Interviewer: What is the target, and where does the binder sit?

Designer: It is a GGDEF domain-containing protein from Desulfobacterales, possibly just one domain of it. A 92-residue helical minibinder lies against a target helix and neighbouring loops. The structures and binding effects are all computed, so they may be mistaken.

Interviewer: The target sequence is MNRFYRFFRNNALHAGNICHSEKEFHQKLEIECRRSAYNEQSFSLILLTMNSPQSNQEKIQKLIKKIHNLIRDIDIIGRYDTESIGVIMPYTSENGARGFLQKIMASIMELKKDVEYTIYKYFPDKDNPEKIQRKRL

The starting binder is QRRRRRREDDDDVDYDDDPELNQMYQIIRAIANQIIMLEDFIEELEEELEDSGDDEEIAEEIKEIIKILKQMLKELKKEMREFNRLIRKLQQ

Modelled complex:
């Protein structure tokens, strides 16, 4: 019992970051992959890619803010790469991820034409549960 | 008046905004981070063991540390599985 509280305090990074950096986001993604392998649970990743070469930082920040207003406490938003925002959704099914994506797209109406999306499902390999597979949905 | 259609909508991401469940997700993520850090440290020590050559005293010290860390890792993995079972019950 004391071990749980010690670990919780040591790793409770409740940073007020609205959006993680690319490095931080991929670290968080790796943690979710290892957790998924240990507990044989899948999770979802939504990628939102700006498809306009003239997109400015203001549009990207507006997108991040709107997504942040929709996510759960356990969801993670961050930069996936220079053009993409990622949303990690623990314990979220394919149907849940698609529903959340619909909420995002409705929230960003004026930016919708500038954004492409991809949904990935991450799940343990049935033959080797320590390996995580990724499937584009 | 009740909104039956809203209760049958399976694509609502905020559907599990349950404080107890969210707290357990936070704990299991913290345990996962500790497991990752420990696995990385053990791997580093195993590489040092291979590089120690014939210095039997140094090699034996490294082996003892690895043994302790692997026991800690085993306990953390057990705790993660226990929390996973609890999360599954709460999701039902």
């Amino acid at each position: 019992m004391n071990r749980f509280y010690r670990f919780f305090r040591n790793n409770a990074l409740h940073a007020g970051n609205i959006c993680h950096s690319e490095k931080e986001f991929h670290q968080k993604l790796e943690i979710e992959c290892r957790r998924s392998a240990y507990n044989e649970q899948s999770f979802s990743l939504i990628l939102l890619t700006m498809n306009s070469p003239q997109s400015n930082q203001e549009k990207i920040q507006k997108l991040i803010k709107k997504i942040h207003n929709l996510i759960r406490d356990i969801d993670i938003i961050g930069r996936y790469d220079t053009e993409s925002i990622g949303v990690i959704m623990p314990y979220t099914s394919e149907n849940g991820a698609r529903g959340f994506l619909q909420k995002i797209m409705a929230s960003i109406m004026e930016l919708k034409k500038d954004v492409e999306y991809t949904i990935y499902k991450y799940f343990p390999d049935k033959d080797n549960p320590e390996k995580i597979q990724r499937k584009r949905l | 008046q009740r909104r039956r259609r809203r209760r049958e909508d399976d694509d609502d991401v905020d559907y599990d905004d349950d404080p107890e469940l969210n707290q357990m997700y936070q704990i299991i993520r913290a345990i996962a981070n500790q497991i990752i850090m420990l696995e990385d440290f053990i791997e580093e020590l195993e590489e040092e063991l291979e590089d120690s050559g014939d210095d039997e005293e140094i090699a034996e010290e490294i082996k003892e540390i690895i043994k302790i860390l692997k026991q800690m890792l085993k306990e953390l993995k057990k705790e993660m599985r226990e929390f996973n079972r609890l999360i599954r019950k709460l999701q039902q």

How do we follow the trials?

Designer: Each is compared with the parent sequence, the best so far. Substituted residues are the binder's, and the partners they touch are the target's.

Interviewer: We begin with Asp12Tyr, Glu75Gln and Gln91Leu. Of the old residues, only Gln91 reaches the target, grazing Gln41 and Tyr91.

Designer: Predicted affinity holds steady. In a shifted pose, Tyr12 meets Phe100 and Leu91 meets Tyr91, but binder Arg29 loses Ile74, perhaps cancelling the gains.

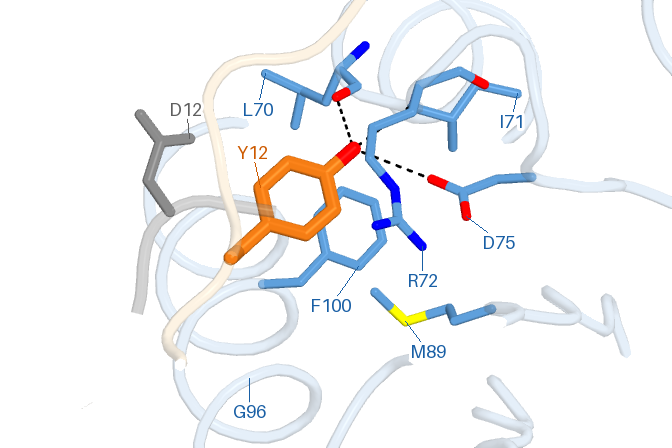
Asp12Tyr near target Met89 and Phe100, with the old side chain gray, the new one orange and target residues blue. Only one of the repeated predictions is pictured each time, with dashes for its possible hydrogen bonds; the description keeps to bonds found in a majority of the models.

Interviewer: What about Val13Gly and Asp14Glu? Val13 brushes Gly96 and Gly99, while Asp14 has no steady partner.

Designer: The parent sequence stays, with predicted binding much the same. The pose moves, Gly13 loses contact, and the longer Glu14 hydrogen-bonds to Ser93.

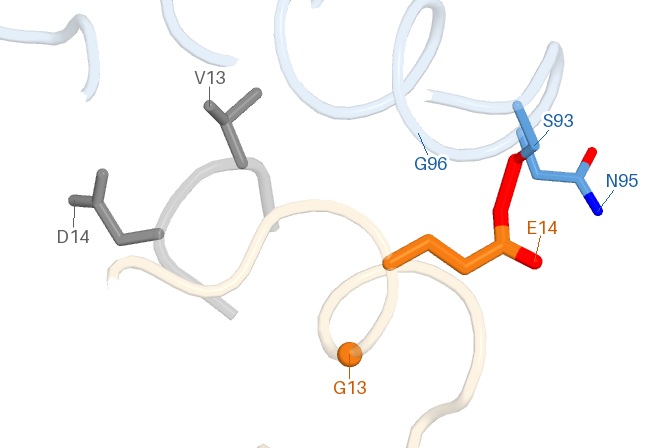
Val13Gly and Asp14Glu near target Ser93, Asn95 and Gly96.

Interviewer: Next are Arg29Lys, Glu79Arg and Gln91Ile. Arg29, in the second helix, lies against Ile74 and hydrogen-bonds to its backbone. Glu79 is free, and Gln91 marginal.

Designer: There is little change in predicted affinity. The variant cannot be placed reliably, so whether lysine keeps that bond is unknown.

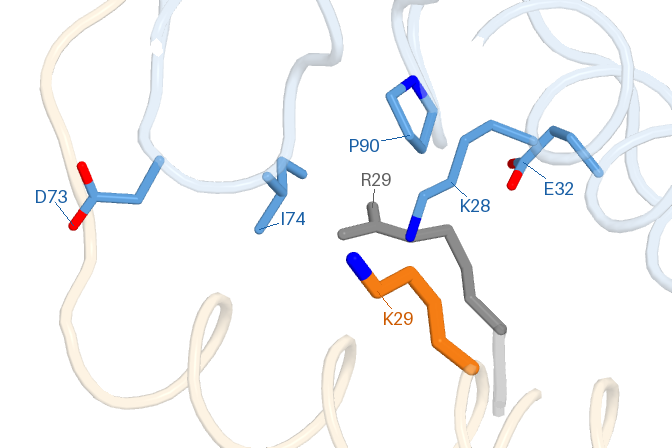
Arg29Lys near target Glu32, Asp73 and Ile74.

Interviewer: And Ala30Lys, Phe83Tyr and Asn84Lys? Only Asn84, in the third helix, has steady partners, hydrogen-bonding to Tyr91 and the Asn39 backbone.

Designer: Predicted affinity decreases. The pose is uncertain, but lysine may be too long to reproduce asparagine's bonds, and it cannot accept one.

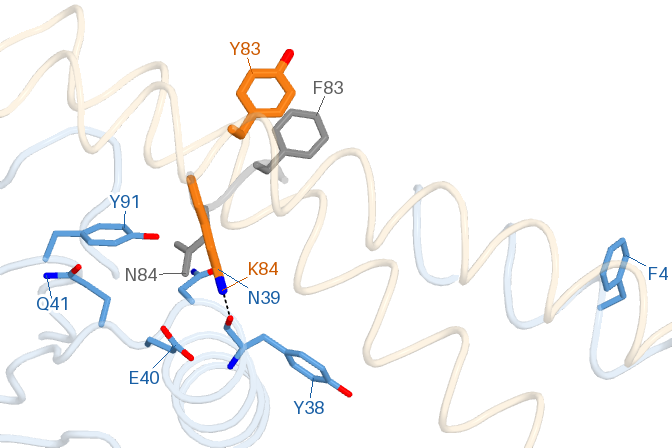
Phe83Tyr and Asn84Lys near target Tyr38, Asn39 and Tyr91.

Interviewer: Take Gln34Tyr with Glu75Asp. Gln34 skims Asn10, and Glu75 has no partner.

Designer: The pair is predicted to leave binding about level, with no dependable pose to show why.

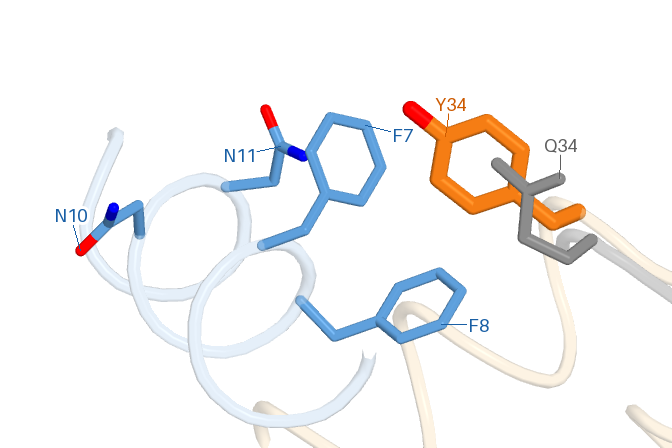
Gln34Tyr near target Phe7, Phe8 and Asn10.

Interviewer: How do Ile36Trp and Asn84Leu fare? Ile36 rests on Ile31 and Arg34, and Asn84 makes those hydrogen bonds.

Designer: They are predicted to weaken binding. With the placement unresolved, I can only infer that tryptophan crowds the helix or that leucine's nonpolar side chain forfeits the bonds.

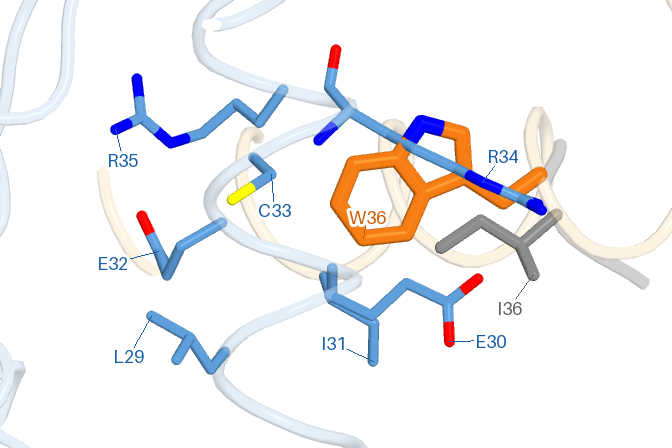
Ile36Trp near target Ile31, Arg34 and Arg35.

Interviewer: Then come Ile31Thr, Leu76Phe and Arg81Tyr. Their only prior contact is Arg81 grazing Tyr38.

Designer: Here predicted affinity decreases, and no pose is trustworthy. The contacts don't explain it, though the binder's own packing might suffer.

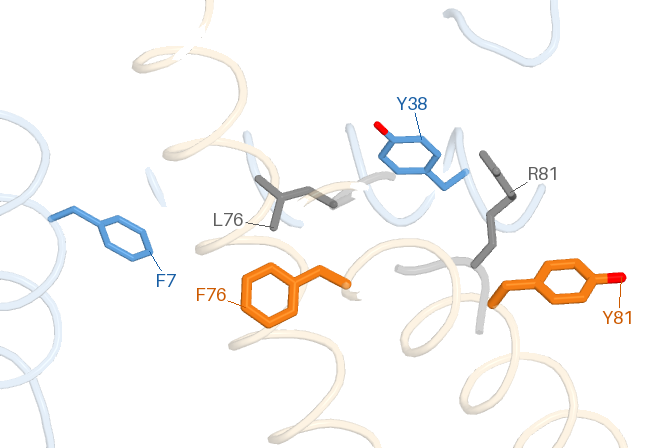
Leu76Phe and Arg81Tyr with target Phe7 and Tyr38.

Interviewer: What of Asp10Glu and Ile28Gln? Asp10 is free, while Ile28 lightly touches Arg35, Asn39 and Tyr91.

Designer: Predicted binding hardly moves. The new contacts are unclear, but the old ones offer little to lose.

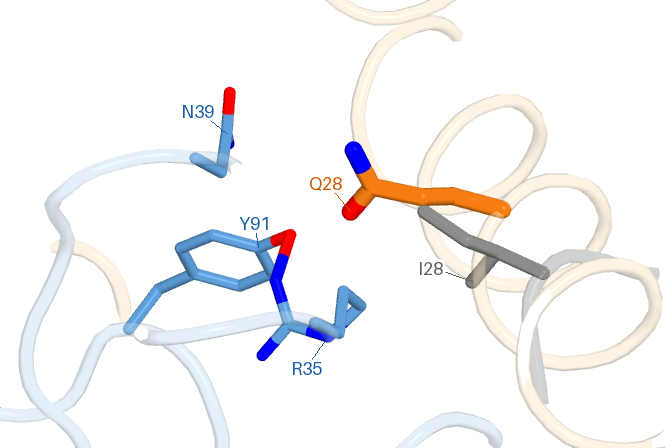
Ile28Gln near target Arg35, Asn39 and Tyr91.

Interviewer: Consider Glu39Trp and Lys77Leu. Glu39 forms a salt bridge with Arg34 and a hydrogen bond with Tyr38, on which Lys77 also leans.

Designer: This combination is predicted to weaken binding. No firm pose emerges, but tryptophan cannot pair with arginine's charge as glutamate does, a plausible cause.

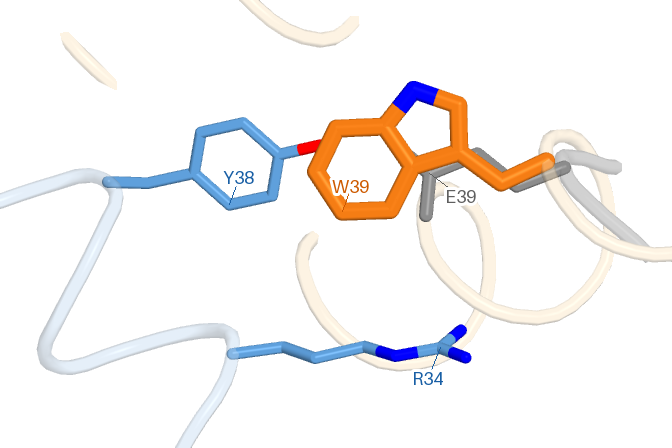
Glu39Trp near target Arg34 and Tyr38.

Interviewer: Now Asp16Tyr, Asn22Ser and Ile28Leu. Asp16 brushes Arg72, Asn22 brushes Asp73 and Ile74, and Ile28 has its light contacts.

Designer: Predicted affinity is essentially unchanged and the placement doubtful. Perhaps these glancing contacts contribute little.

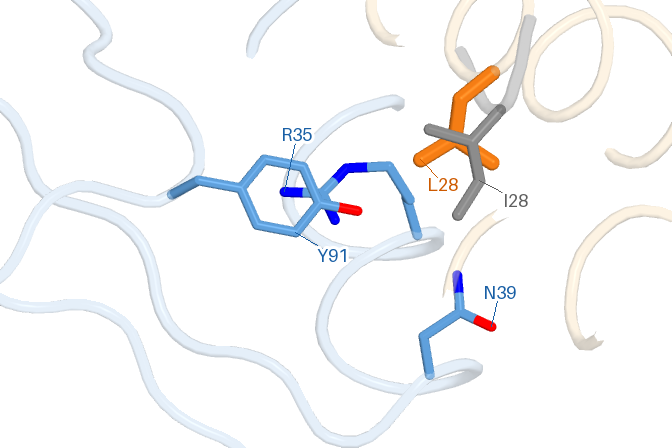
Ile28Leu near target Arg35, Asn39 and Tyr91.

Interviewer: And Asp10Thr, Ile28Thr and Leu76Asp, where only Ile28 touches the target?

Designer: No real difference in binding is predicted. The binder shifts, Thr28 settles on Arg35, and binder Gln91 hydrogen-bonds to Gln41. Possibly offsetting this, binder Asp17 nears the like-charged Asp73, and Arg29 loses its packing on Ile74.

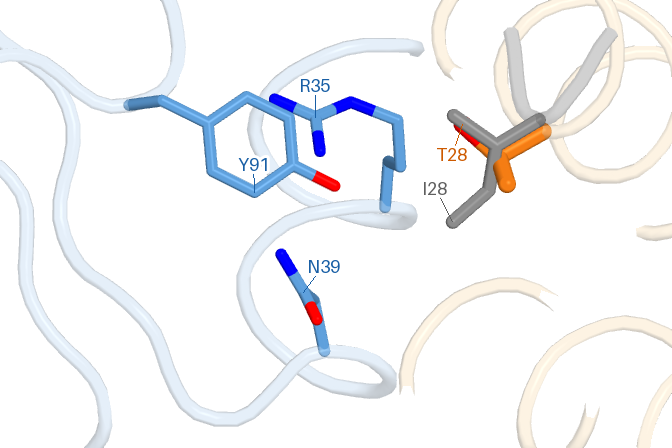
Ile28Thr near target Arg35, Asn39 and Tyr91.

Interviewer: What about Gln34Tyr with Met80Lys? Gln34 skims Asn10, and Met80 lies against Tyr38.

Designer: Predicted affinity decreases, with no reliable pose. Since Gln34Tyr appeared in a neutral trial, suspicion falls on Lys80, which puts a charge where methionine covered an aromatic ring.

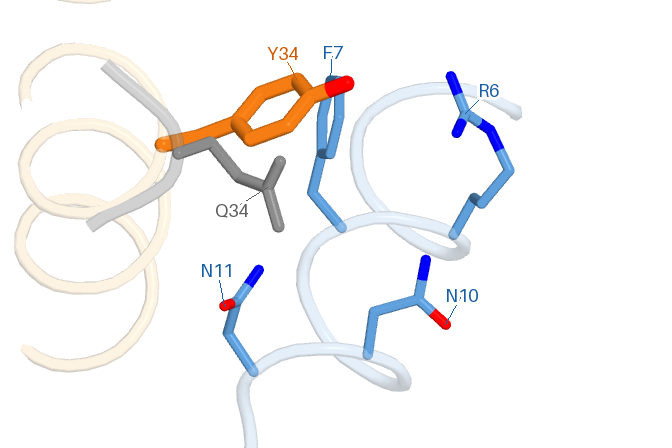
Gln34Tyr near target Phe7, Asn10 and Asn11.

Interviewer: Next are Val13Gly, Ala32Leu and Lys77Met. Val13 brushes Gly96 and Gly99, Ala32 sits on Arg35, and Lys77 on Tyr38.

Designer: Together they are predicted to strengthen binding, and this becomes the parent sequence. In a shifted pose, Leu32 reaches both Arg35 and Asn39, Met77 keeps Tyr38, and Gly13 makes only faint contact. Binder Ile36 trades Ile31 for Tyr38. Fuller nonpolar packing may help, though no substitution is isolated.

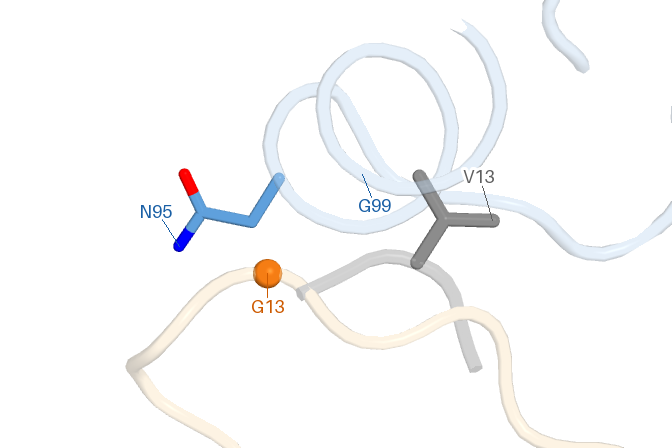
Val13Gly near target Asn95 and Gly99.

Interviewer: From there, take Asn22Tyr, Arg29Tyr and Glu39Val. Asn22 grazes Arg72 and Ile74. Arg29 bonds to the Ile74 backbone and lies against the like-charged Arg35. Glu39 packs against and hydrogen-bonds to Tyr38.

Designer: Predicted affinity decreases. Tyr22 hydrogen-bonds to Asp73, and Tyr29 to Glu32 while contacting Arg35, Pro90 and Tyr91. But the backbone bond is gone, and short Val39 scarcely reaches Arg34 or Tyr38. Those losses may outweigh the additions.

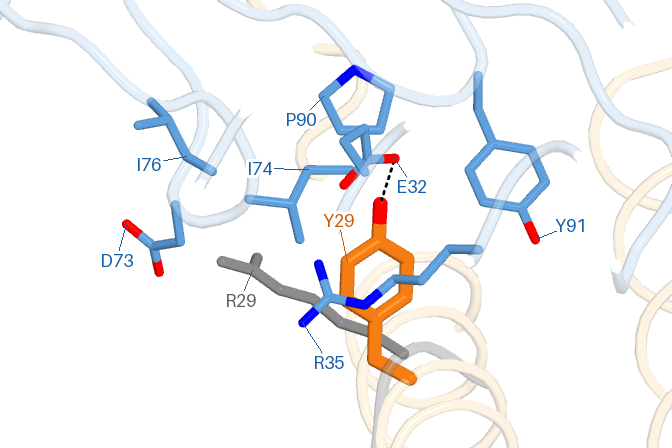
Arg29Tyr near target Glu32, Arg35, Ile74 and Tyr91.

Interviewer: What happens with Asp12Glu and Ile35Met? Asp12 has no steady partner, and Ile35 rests on Tyr38.

Designer: Predicted affinity increases, so both are carried forward. Glu12 reaches Asn95, and flexible Met35 keeps Tyr38. The pose shifts, bringing binder Leu21 and Asn22 onto Ile74 and moving Arg29 off Arg35. Better seating and less repulsion could both contribute.

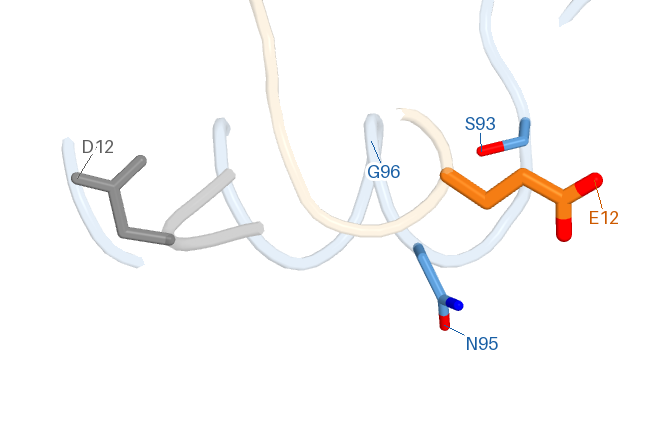
Asp12Glu near target Ser93, Asn95 and Gly96.

Interviewer: And Tyr25Phe, Asn33Asp and Ile65Glu? Tyr25 hydrogen-bonds to Glu32 and contacts Ile74, Pro90 and Tyr91. The other two have no steady partners.

Designer: This set is predicted to strengthen binding and is kept. The pose moves again: Phe25 retains Ile74 and Tyr91, Asp33 contacts Leu13 and forms a salt bridge with Arg35, and Glu65 grazes Met1 and Arg3. Binder Arg29 regains its backbone bond and returns beside Arg35, where Asp33 may ease the repulsion. The credit cannot be divided.

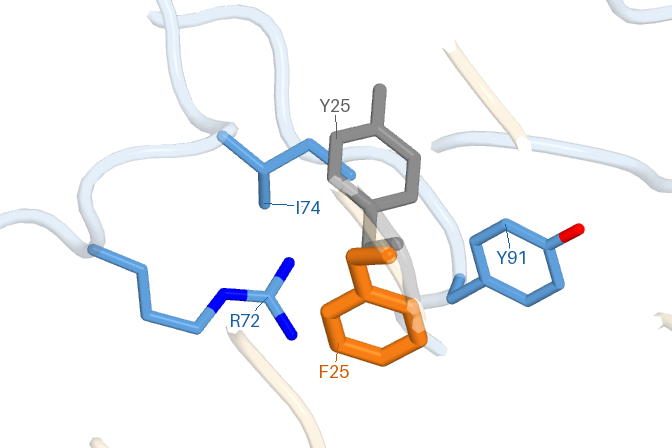
Tyr25Phe near target Arg72, Ile74 and Tyr91.

Interviewer: Which design is best overall?

Designer: That one, combining Asp12Glu, Val13Gly, Tyr25Phe, Ala32Leu, Asn33Asp, Ile35Met, Ile65Glu and Lys77Met. Its interface is confidently modelled, and predicted affinity increases greatly over the start.

Its sequence is QRRRRRREDDDEGDYDDDPELNQMFQIIRAILDQMIMLEDFIEELEEELEDSGDDEEIAEEIKEEIKILKQMLKELMKEMREFNRLIRKLQQ

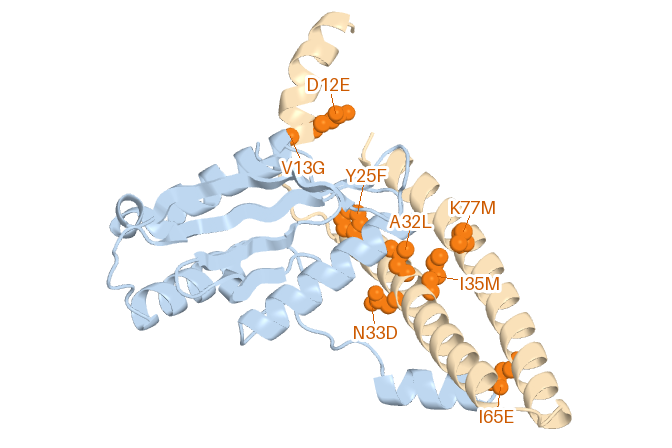
The final complex, with the target pale blue, the binder pale orange and side chains differing from the start as orange spheres.

Interviewer: So what does this target want?

Designer: The predictions favor nonpolar side chains at binder positions 32, 35, 36 and 80 around target Tyr38 and Asn39, and at 25, 28 and 87 against target Tyr91. They favor acids at binder 33, 39 and 40, facing target Arg35 and Arg34, and hydrogen bonds from binder Arg29 and Asn84.

In the final model, binder Tyr15 also nestles among target Arg72, Asp75, Met89 and Phe100. Binder Met37, Leu38, Phe41, Leu69 and Met72 cover the target's hydrophobic first helix, though no trial varies these.

The predictions argue against replacing binder Glu39 or Asn84, or putting lysine at 80 or tryptophan at 36, although each such substitution comes with companions that may share the blame.